# Designing a minibinder against PaaD

The target is the phenylacetic acid degradation protein PaaD from Alphaproteobacteria, and the binder is a helical miniprotein of 66 residues.

Target sequence: MENKVTVKQCANALLRNDSCTKNMGIELISVDEGQSVMQMKVRDDMLNGHNTAHGGMIFTLADSALAVACNSYNLPNVAEFCTINFLNPAYMDDILTAHATEVHQQGRNGLYDIHVFNQDKLKIAEFRGKTRQIKGQLVKTD

Starting binder sequence: SIEGMSIEEKRRLIEALYAAGAIDKKRLQMLMQLLRLAEDGDRQAAKVAVRKLQLYVAEYRKRQQQ

This is the structural model for those sequences.
Amino acid sequence: MENKVTVKQCANALLRNDSCTKNMGIELISVDEGQSVMQMKVRDDMLNGHNTAHGGMIFTLADSALAVACNSYNLPNVAEFCTINFLNPAYMDDILTAHATEVHQQGRNGLYDIHVFNQDKLKIAEFRGKTRQIKGQLVKTD
Amino acid sequence: SIEGMSIEEKRRLIEALYAAGAIDKKRLQMLMQLLRLAEDGDRQAAKVAVRKLQLYVAEYRKRQQQ
């Protein structure tokens, strides 16, 4: 056995001190190599002036899924360029689920798709993130 | 069923839920917004309104059974 760091260990290390994710109630549902599922309930303090979920809150949920997925290899990664398309409004008490999947990895560059759905499987947003590997280890060995 | 209610029947249900304390003012406002969109032909808003009303009625019935 190579004493390899698991994807769950990487996710836990990343999220342990992430007060933003914790305070928003964003929860890890699952993680695998280059993949993650994160979930959030839309609260009344997350609404914009149109009484729908603020785009920044949806962005943060998708970004958390990106972060867990791209850091699943025990090689630290940061977001470099992200885009989001808002496809349908989300409303208070909706349960939003973000699914991140690695699309491409070459050298230090990663590309990820994140799809956000509500509890009725309606697509709320599409997010694409380009990531860049930085030096070090997320979970230190030795 | 809630899905089969007219828009006006849904408005009366929303008002009844609010009066009973089953939903707060913010939820009432959201539901009324959804019904206005549904009247304007937004089929997704109509489905969302039905789903939300089903949720809030079920939660209220659950509280009444304690």

The site centers on a stretch of the target where the loop residues Tyr91 and Met92 lead into the acidic strand residues Asp93 and Asp94. Nearby loops contribute His50, Asn51, Asp120 and Leu122. The binder faces this surface with helices 2 and 3.

All structures and binding effects below are computed; none is measured. Each step mutates the baseline, meaning the best design so far, and is judged against it.

## Contacts with the target's aspartates, and a binder loop

Step 1 puts phenylalanine in place of the binder's Met30 and arginine in place of Tyr56. Met30, on helix 2, rests against the target's Tyr91 and Met92, while Tyr56, on helix 3, hydrogen-bonds to Asp93. Together, these mutations are predicted to disfavor binding. The variant has no reliable modelled placement on the target. A rigid ring may fit poorly where methionine bends, or the tyrosine's hydrogen bond may be missed; this step cannot separate the two.

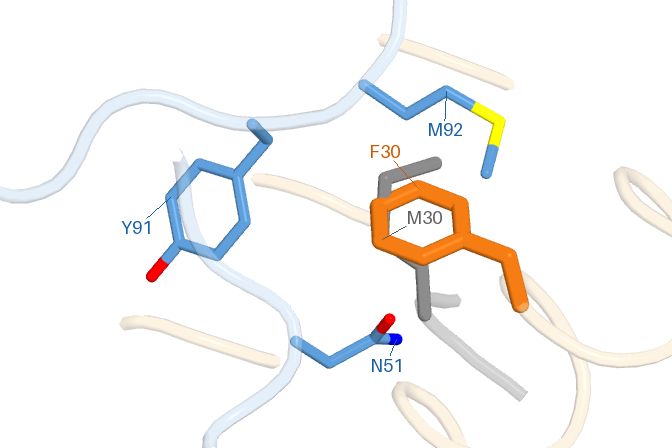
Phenylalanine in place of Met30 near the target's Asn51, Tyr91 and Met92, with the old side chain gray, the new one orange and target residues blue. Throughout, dashed lines are the polar contacts of just the one model drawn; some don't hold up in repeat predictions, and the text doesn't count them.

Step 2 puts glutamate in place of Lys52 on helix 3. The lysine forms a salt bridge with the target's Asp94 and a hydrogen bond to the backbone of Met92. One would expect this variant to bind far more weakly than the baseline. No dependable bound arrangement emerges. Glutamate probably fails on both fronts, since it repels aspartate and cannot donate a hydrogen bond to a backbone carbonyl.

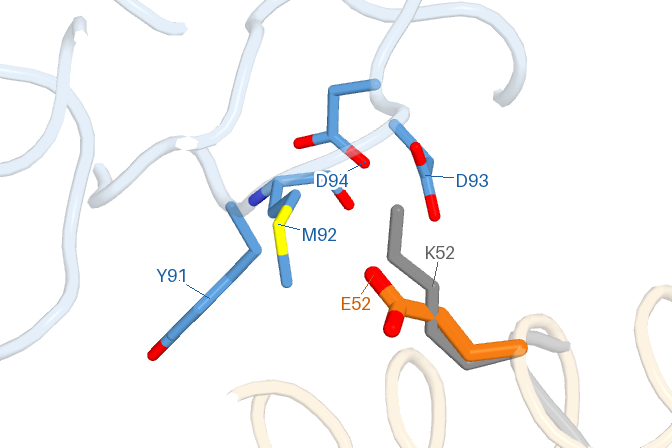
Glutamate in place of Lys52, laid onto the baseline's pose beside the target's Tyr91, Met92, Asp93 and Asp94.

Step 3 puts glycine in place of Ala22, a binder loop residue with no lasting target contact. For this binder, the mutation is predicted to be about neutral. Glycine makes no lasting contact either, and the loop apparently tolerates the extra flexibility. The baseline keeps alanine.

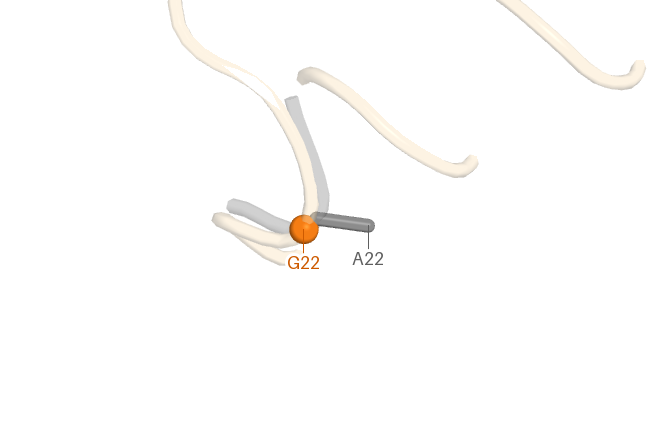
Glycine in place of Ala22, with no target residue near enough to draw.

Step 4 puts glutamate in place of both Leu37 and Arg51. Leu37, on helix 2, only grazes the target's Tyr91; Arg51, on helix 3, lies against Asp120 and forms a salt bridge with it. The likely effect, by prediction, is weaker binding. The model cannot place this variant with confidence. Like charges at binder position 51 and target Asp120 are a plausible cause, though charge at the edge of the Tyr91 ring could also contribute.

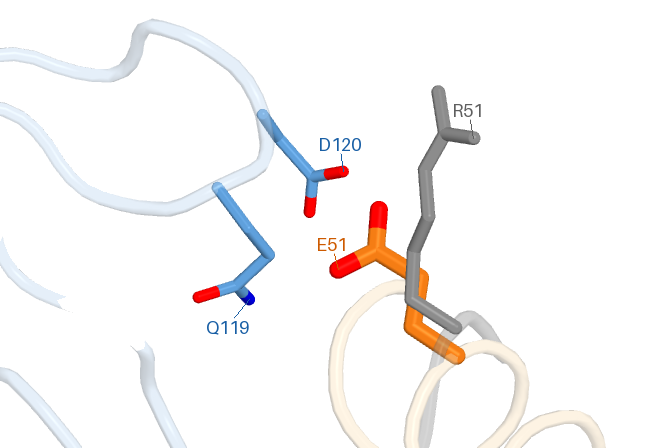
Glutamate in place of Arg51 beside the target's Gln119 and Asp120.

Step 5 puts tyrosine in place of Arg27 and isoleucine in place of Tyr56. Arg27 reaches from helix 2 to lie along the target's Met92 and pair with the charge of Asp93, which is also Tyr56's hydrogen-bond partner. The model says this combination greatly weakens the interface. How the variant would sit is uncertain. Changing both partners of Asp93 at once probably leaves that carboxylate poorly satisfied.

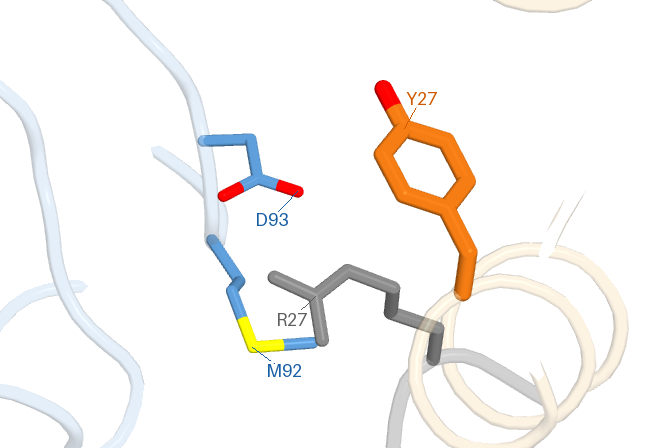
Tyrosine in place of Arg27 beside the target's Met92 and Asp93.

## Around Tyr91 and its neighbors

Step 6 puts methionine in place of Leu37, at the fringe of the target's Tyr91, and lysine in place of Arg51, the salt-bridge partner of Asp120. The computed verdict is an improved binder, and both mutations enter the baseline. Met37 still only brushes Tyr91, and Lys51 lies against Asp120 without the salt bridge. These contacts do not explain the gain, although the pair does preserve a nonpolar side chain at 37 and a positive one at 51.

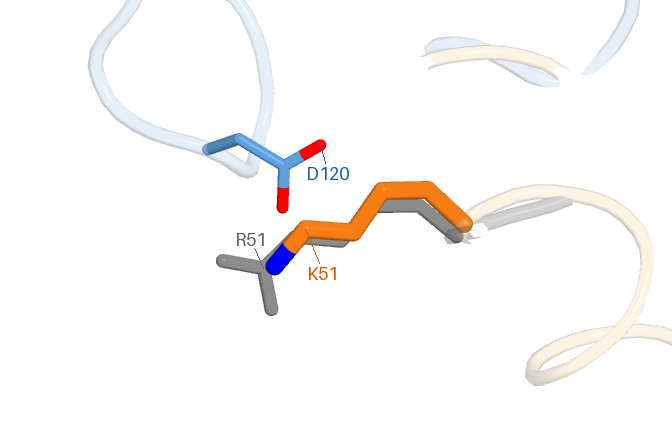
Lysine in place of Arg51 beside the target's Asp120.

Step 7 puts phenylalanine in place of Tyr56, removing just the hydroxyl that bonds to the target's Asp93. This mutation is predicted to disfavor binding. Phe56 scarcely reaches Asp93, and a salt bridge that appears between the binder's Lys51 and Asp120 does not compensate. Because the ring is retained, we can infer that the hydroxyl itself matters.

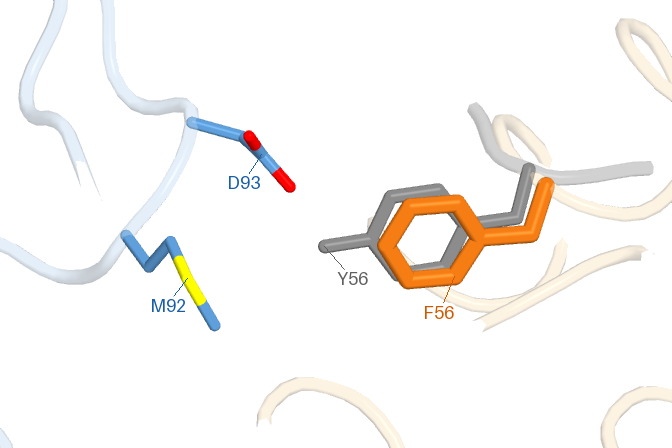
Phenylalanine in place of Tyr56 beside the target's Met92 and Asp93.

Step 8 puts valine in place of Lys26 and isoleucine in place of Met37, both on helix 2. Lys26 rests against the target's Asp44, and Met37 lightly touches Tyr91. One would expect the modelled variant to bind more weakly than the baseline. Val26 contacts Met92 instead, Ile37 has no steady partner, and Lys51 again bridges to Asp120. The cost may lie in removing a positive charge near an aspartate, or in adding beta-branched residues, which tend to suit helices less well.

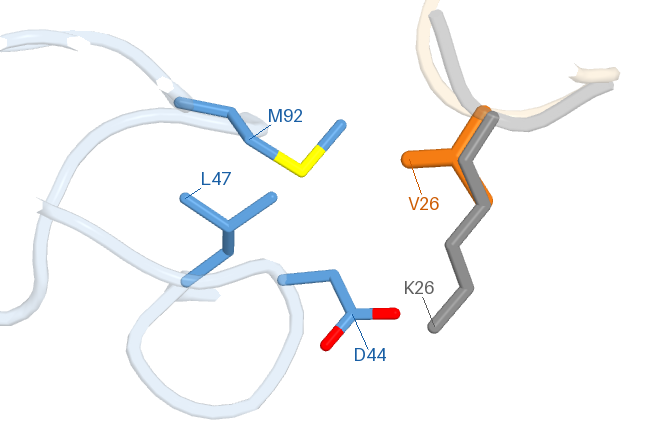
Valine in place of Lys26 near the target's Asp44, Leu47 and Met92.

Step 9 puts glutamine in place of Leu34, which packs against the target's Tyr91 from helix 2. For this binder, the mutation is predicted to hinder binding. Gln34 still meets Tyr91, but the neighboring Gln33 loses its hydrogen bond to the target's His50 backbone. A polar amide is probably a poorer cover for this part of the ring than a hydrophobic side chain.

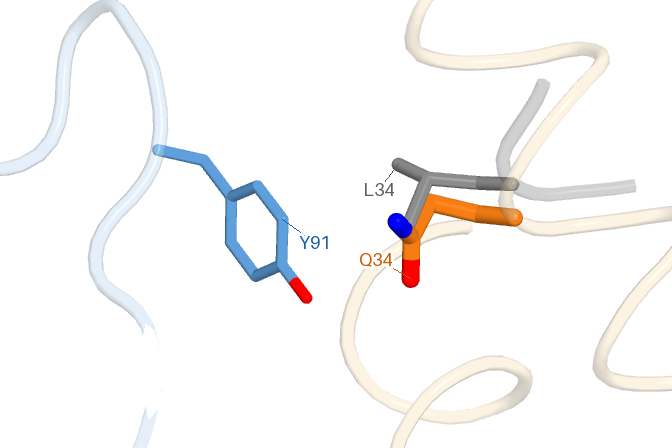
Glutamine in place of Leu34 beside the target's Tyr91.

Step 10 puts isoleucine in place of Val48, which meets the target's Tyr91 from helix 3. The likely effect is that predicted binding gets neither stronger nor weaker. Ile48 keeps the ring contact, and the binder's Lys26 gains a hydrogen bond to the backbone of Asp44. A little more hydrocarbon seems to fit here without adding much, and valine stays in the baseline.

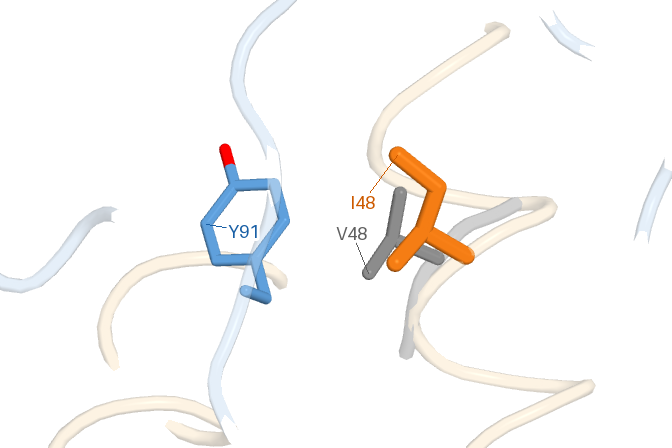
Isoleucine in place of Val48 beside the target's Tyr91.

## The Asp93 end and the start of helix 3

Step 11 puts histidine in place of Arg27 and arginine in place of Tyr56. Both original residues engage the target's Asp93, and Arg27 also covers Met92. The model says these mutations severely weaken the interface. It finds no convincing bound position. Histidine is shorter than arginine and mostly uncharged at neutral pH, and moving the positive charge to position 56 apparently does not restore the arrangement around Asp93.

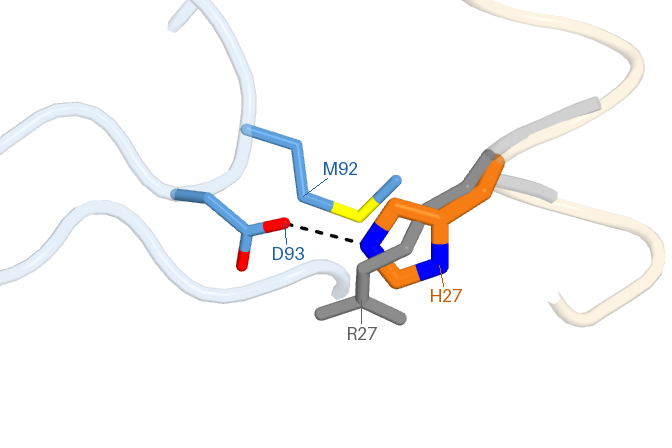
Histidine in place of Arg27 beside the target's Met92 and Asp93.

Step 12 puts glutamate in place of Arg43, a helix 3 residue with no steady target contact. The computed verdict is an improved binder, so Glu43 joins the baseline. It has no steady contact either, but the binder's Lys51 now forms its salt bridge with Asp120. That bridge also appears in steps 7 and 8, so it is a doubtful explanation. The benefit may be indirect, since negative charge often stabilizes the beginning of a helix.

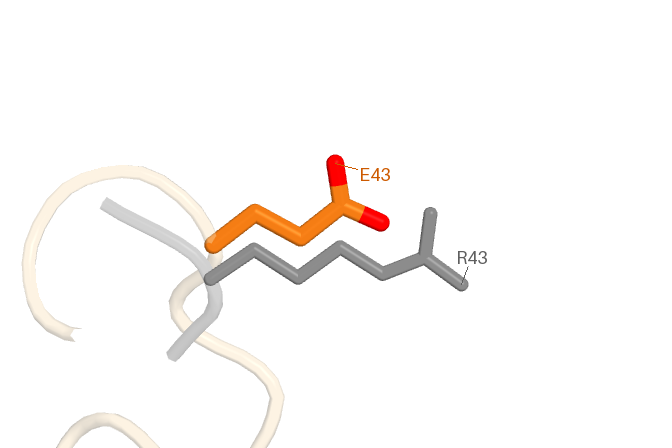
Glutamate in place of Arg43, with no target residue near enough to draw.

Step 13 puts lysine in place of Tyr56, the hydrogen-bond donor to the target's Asp93. This mutation is predicted to strongly disfavor binding. Lys56 makes only glancing contact with Asp93, and the binder's Met30 slips away from Tyr91. Opposite charge alone is evidently insufficient. Taken with step 7, this suggests that the position needs a donor held in place by a rigid ring.

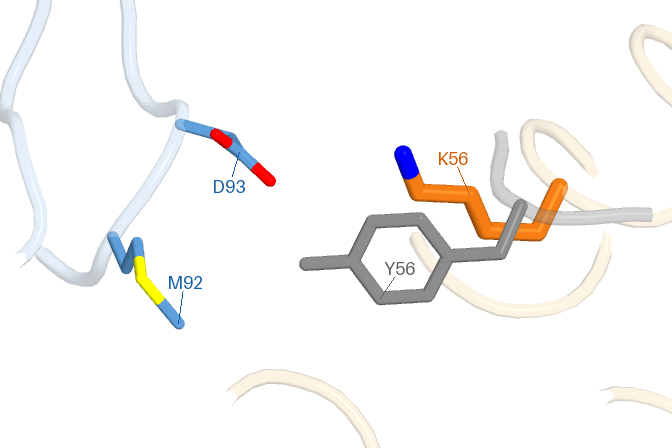
Lysine in place of Tyr56 beside the target's Met92 and Asp93.

## Both sides of Tyr91 and Met92

Step 14 puts methionine in place of Leu34 and glutamine in place of Val48, both of which press on the target's Tyr91. One would expect the modelled variant to bind more tightly, and it becomes the baseline. Both new residues keep the ring contact. Gln48 also reaches Leu122 and hydrogen-bonds to the backbone of Pro89, while Lys51 loses its salt bridge. Unlike the glutamine of step 9, this one finds a partner for its amide, and position 34 remains hydrophobic. That is a plausible account, but neither mutation is tested alone.

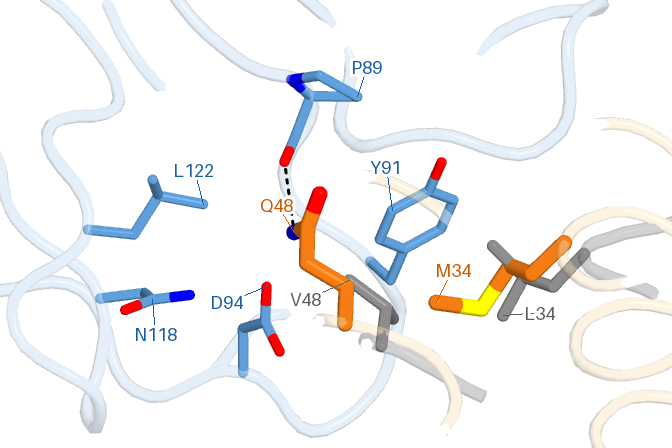
Glutamine in place of Val48 and methionine in place of Leu34, with the target's Pro89, Tyr91, Asp94, Asn118 and Leu122.

Step 15 puts valine in place of Ile14 and isoleucine in place of Met30. Ile14, on helix 1, has no steady target contact, whereas Met30 touches the target's Tyr91 and Met92. For this binder, the pair is predicted to help binding, and both are carried forward. Val14 remains out of contact. Ile30 keeps Met92 but trades Tyr91 for the target's Asn51, which also gains hydrogen bonds from the binder's Lys26 and Gln33. The compact isoleucine may let helix 2 settle toward Asn51, though Val14 could contribute through the binder's own packing.

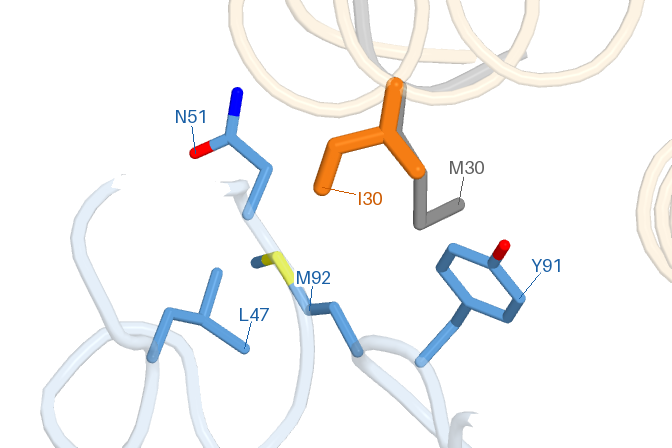
Isoleucine in place of Met30 among the target's Leu47, Asn51, Tyr91 and Met92.

Step 16 puts isoleucine in place of Lys52, which bonds to the target's Met92 backbone and pairs with Asp94. The likely effect, by prediction, is much weaker binding. No trustworthy placement is found. Isoleucine brings no repelling charge, so together with step 2 this suggests that losing lysine's polar contacts is damaging in itself.

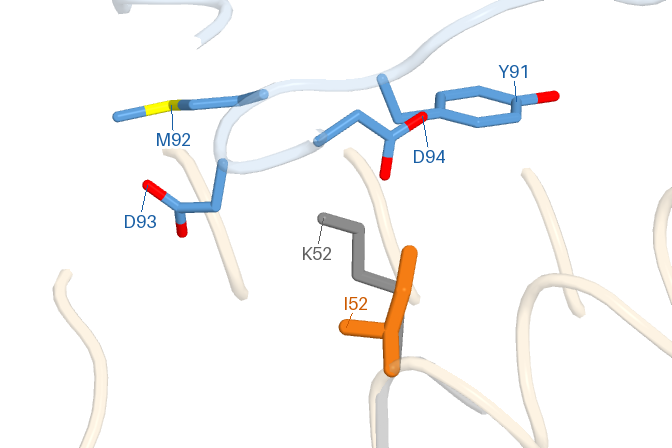
Isoleucine in place of Lys52, laid onto the baseline's pose beside the target's Tyr91, Met92, Asp93 and Asp94.

## The whole interface

The best design is the baseline from step 15, carrying Val14, Ile30, Met34, Met37, Glu43, Gln48 and Lys51. It is predicted to bind far better than the starting design, and its interface is modelled with confidence.

Final binder sequence: SIEGMSIEEKRRLVEALYAAGAIDKKRLQILMQMLRMAEDGDEQAAKQAVKKLQLYVAEYRKRQQQ

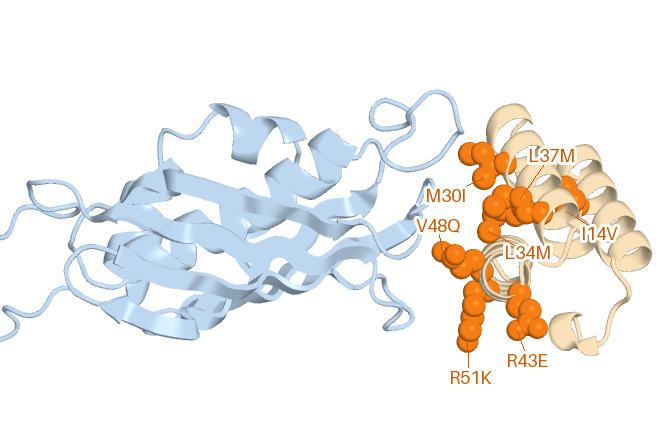
The final complex, with the target pale blue, the binder pale orange and side chains that differ from the start as orange spheres.

## What this target wants from a binder

The predictions favor precise polar partners for the target's Asp93 and Asp94. The binder's Lys52 serves Asp94 and the Met92 backbone, and Tyr56 offers its hydroxyl to Asp93. Arg27 pairs with Asp93 while covering Met92, though it is only ever mutated together with Tyr56.

Around the target's Tyr91 and Met92, the predictions favor flexible or compact hydrophobic residues, here the binder's Met34 and Ile30, with Met37 at the margin. Polar side chains suit positions where they find a partner: Gln48 reaches the Pro89 backbone, Gln33 the His50 backbone, and both Gln33 and Lys26 the target's Asn51. Binder position 51 appears to suit a positive residue beside Asp120, even without a persistent salt bridge. Away from the contacts, Glu43 is favored over arginine.

The predictions argue against acidic residues facing the target's aspartates, glutamine at position 34, and replacing Lys52 or Tyr56, even with a side chain whose charge looks complementary.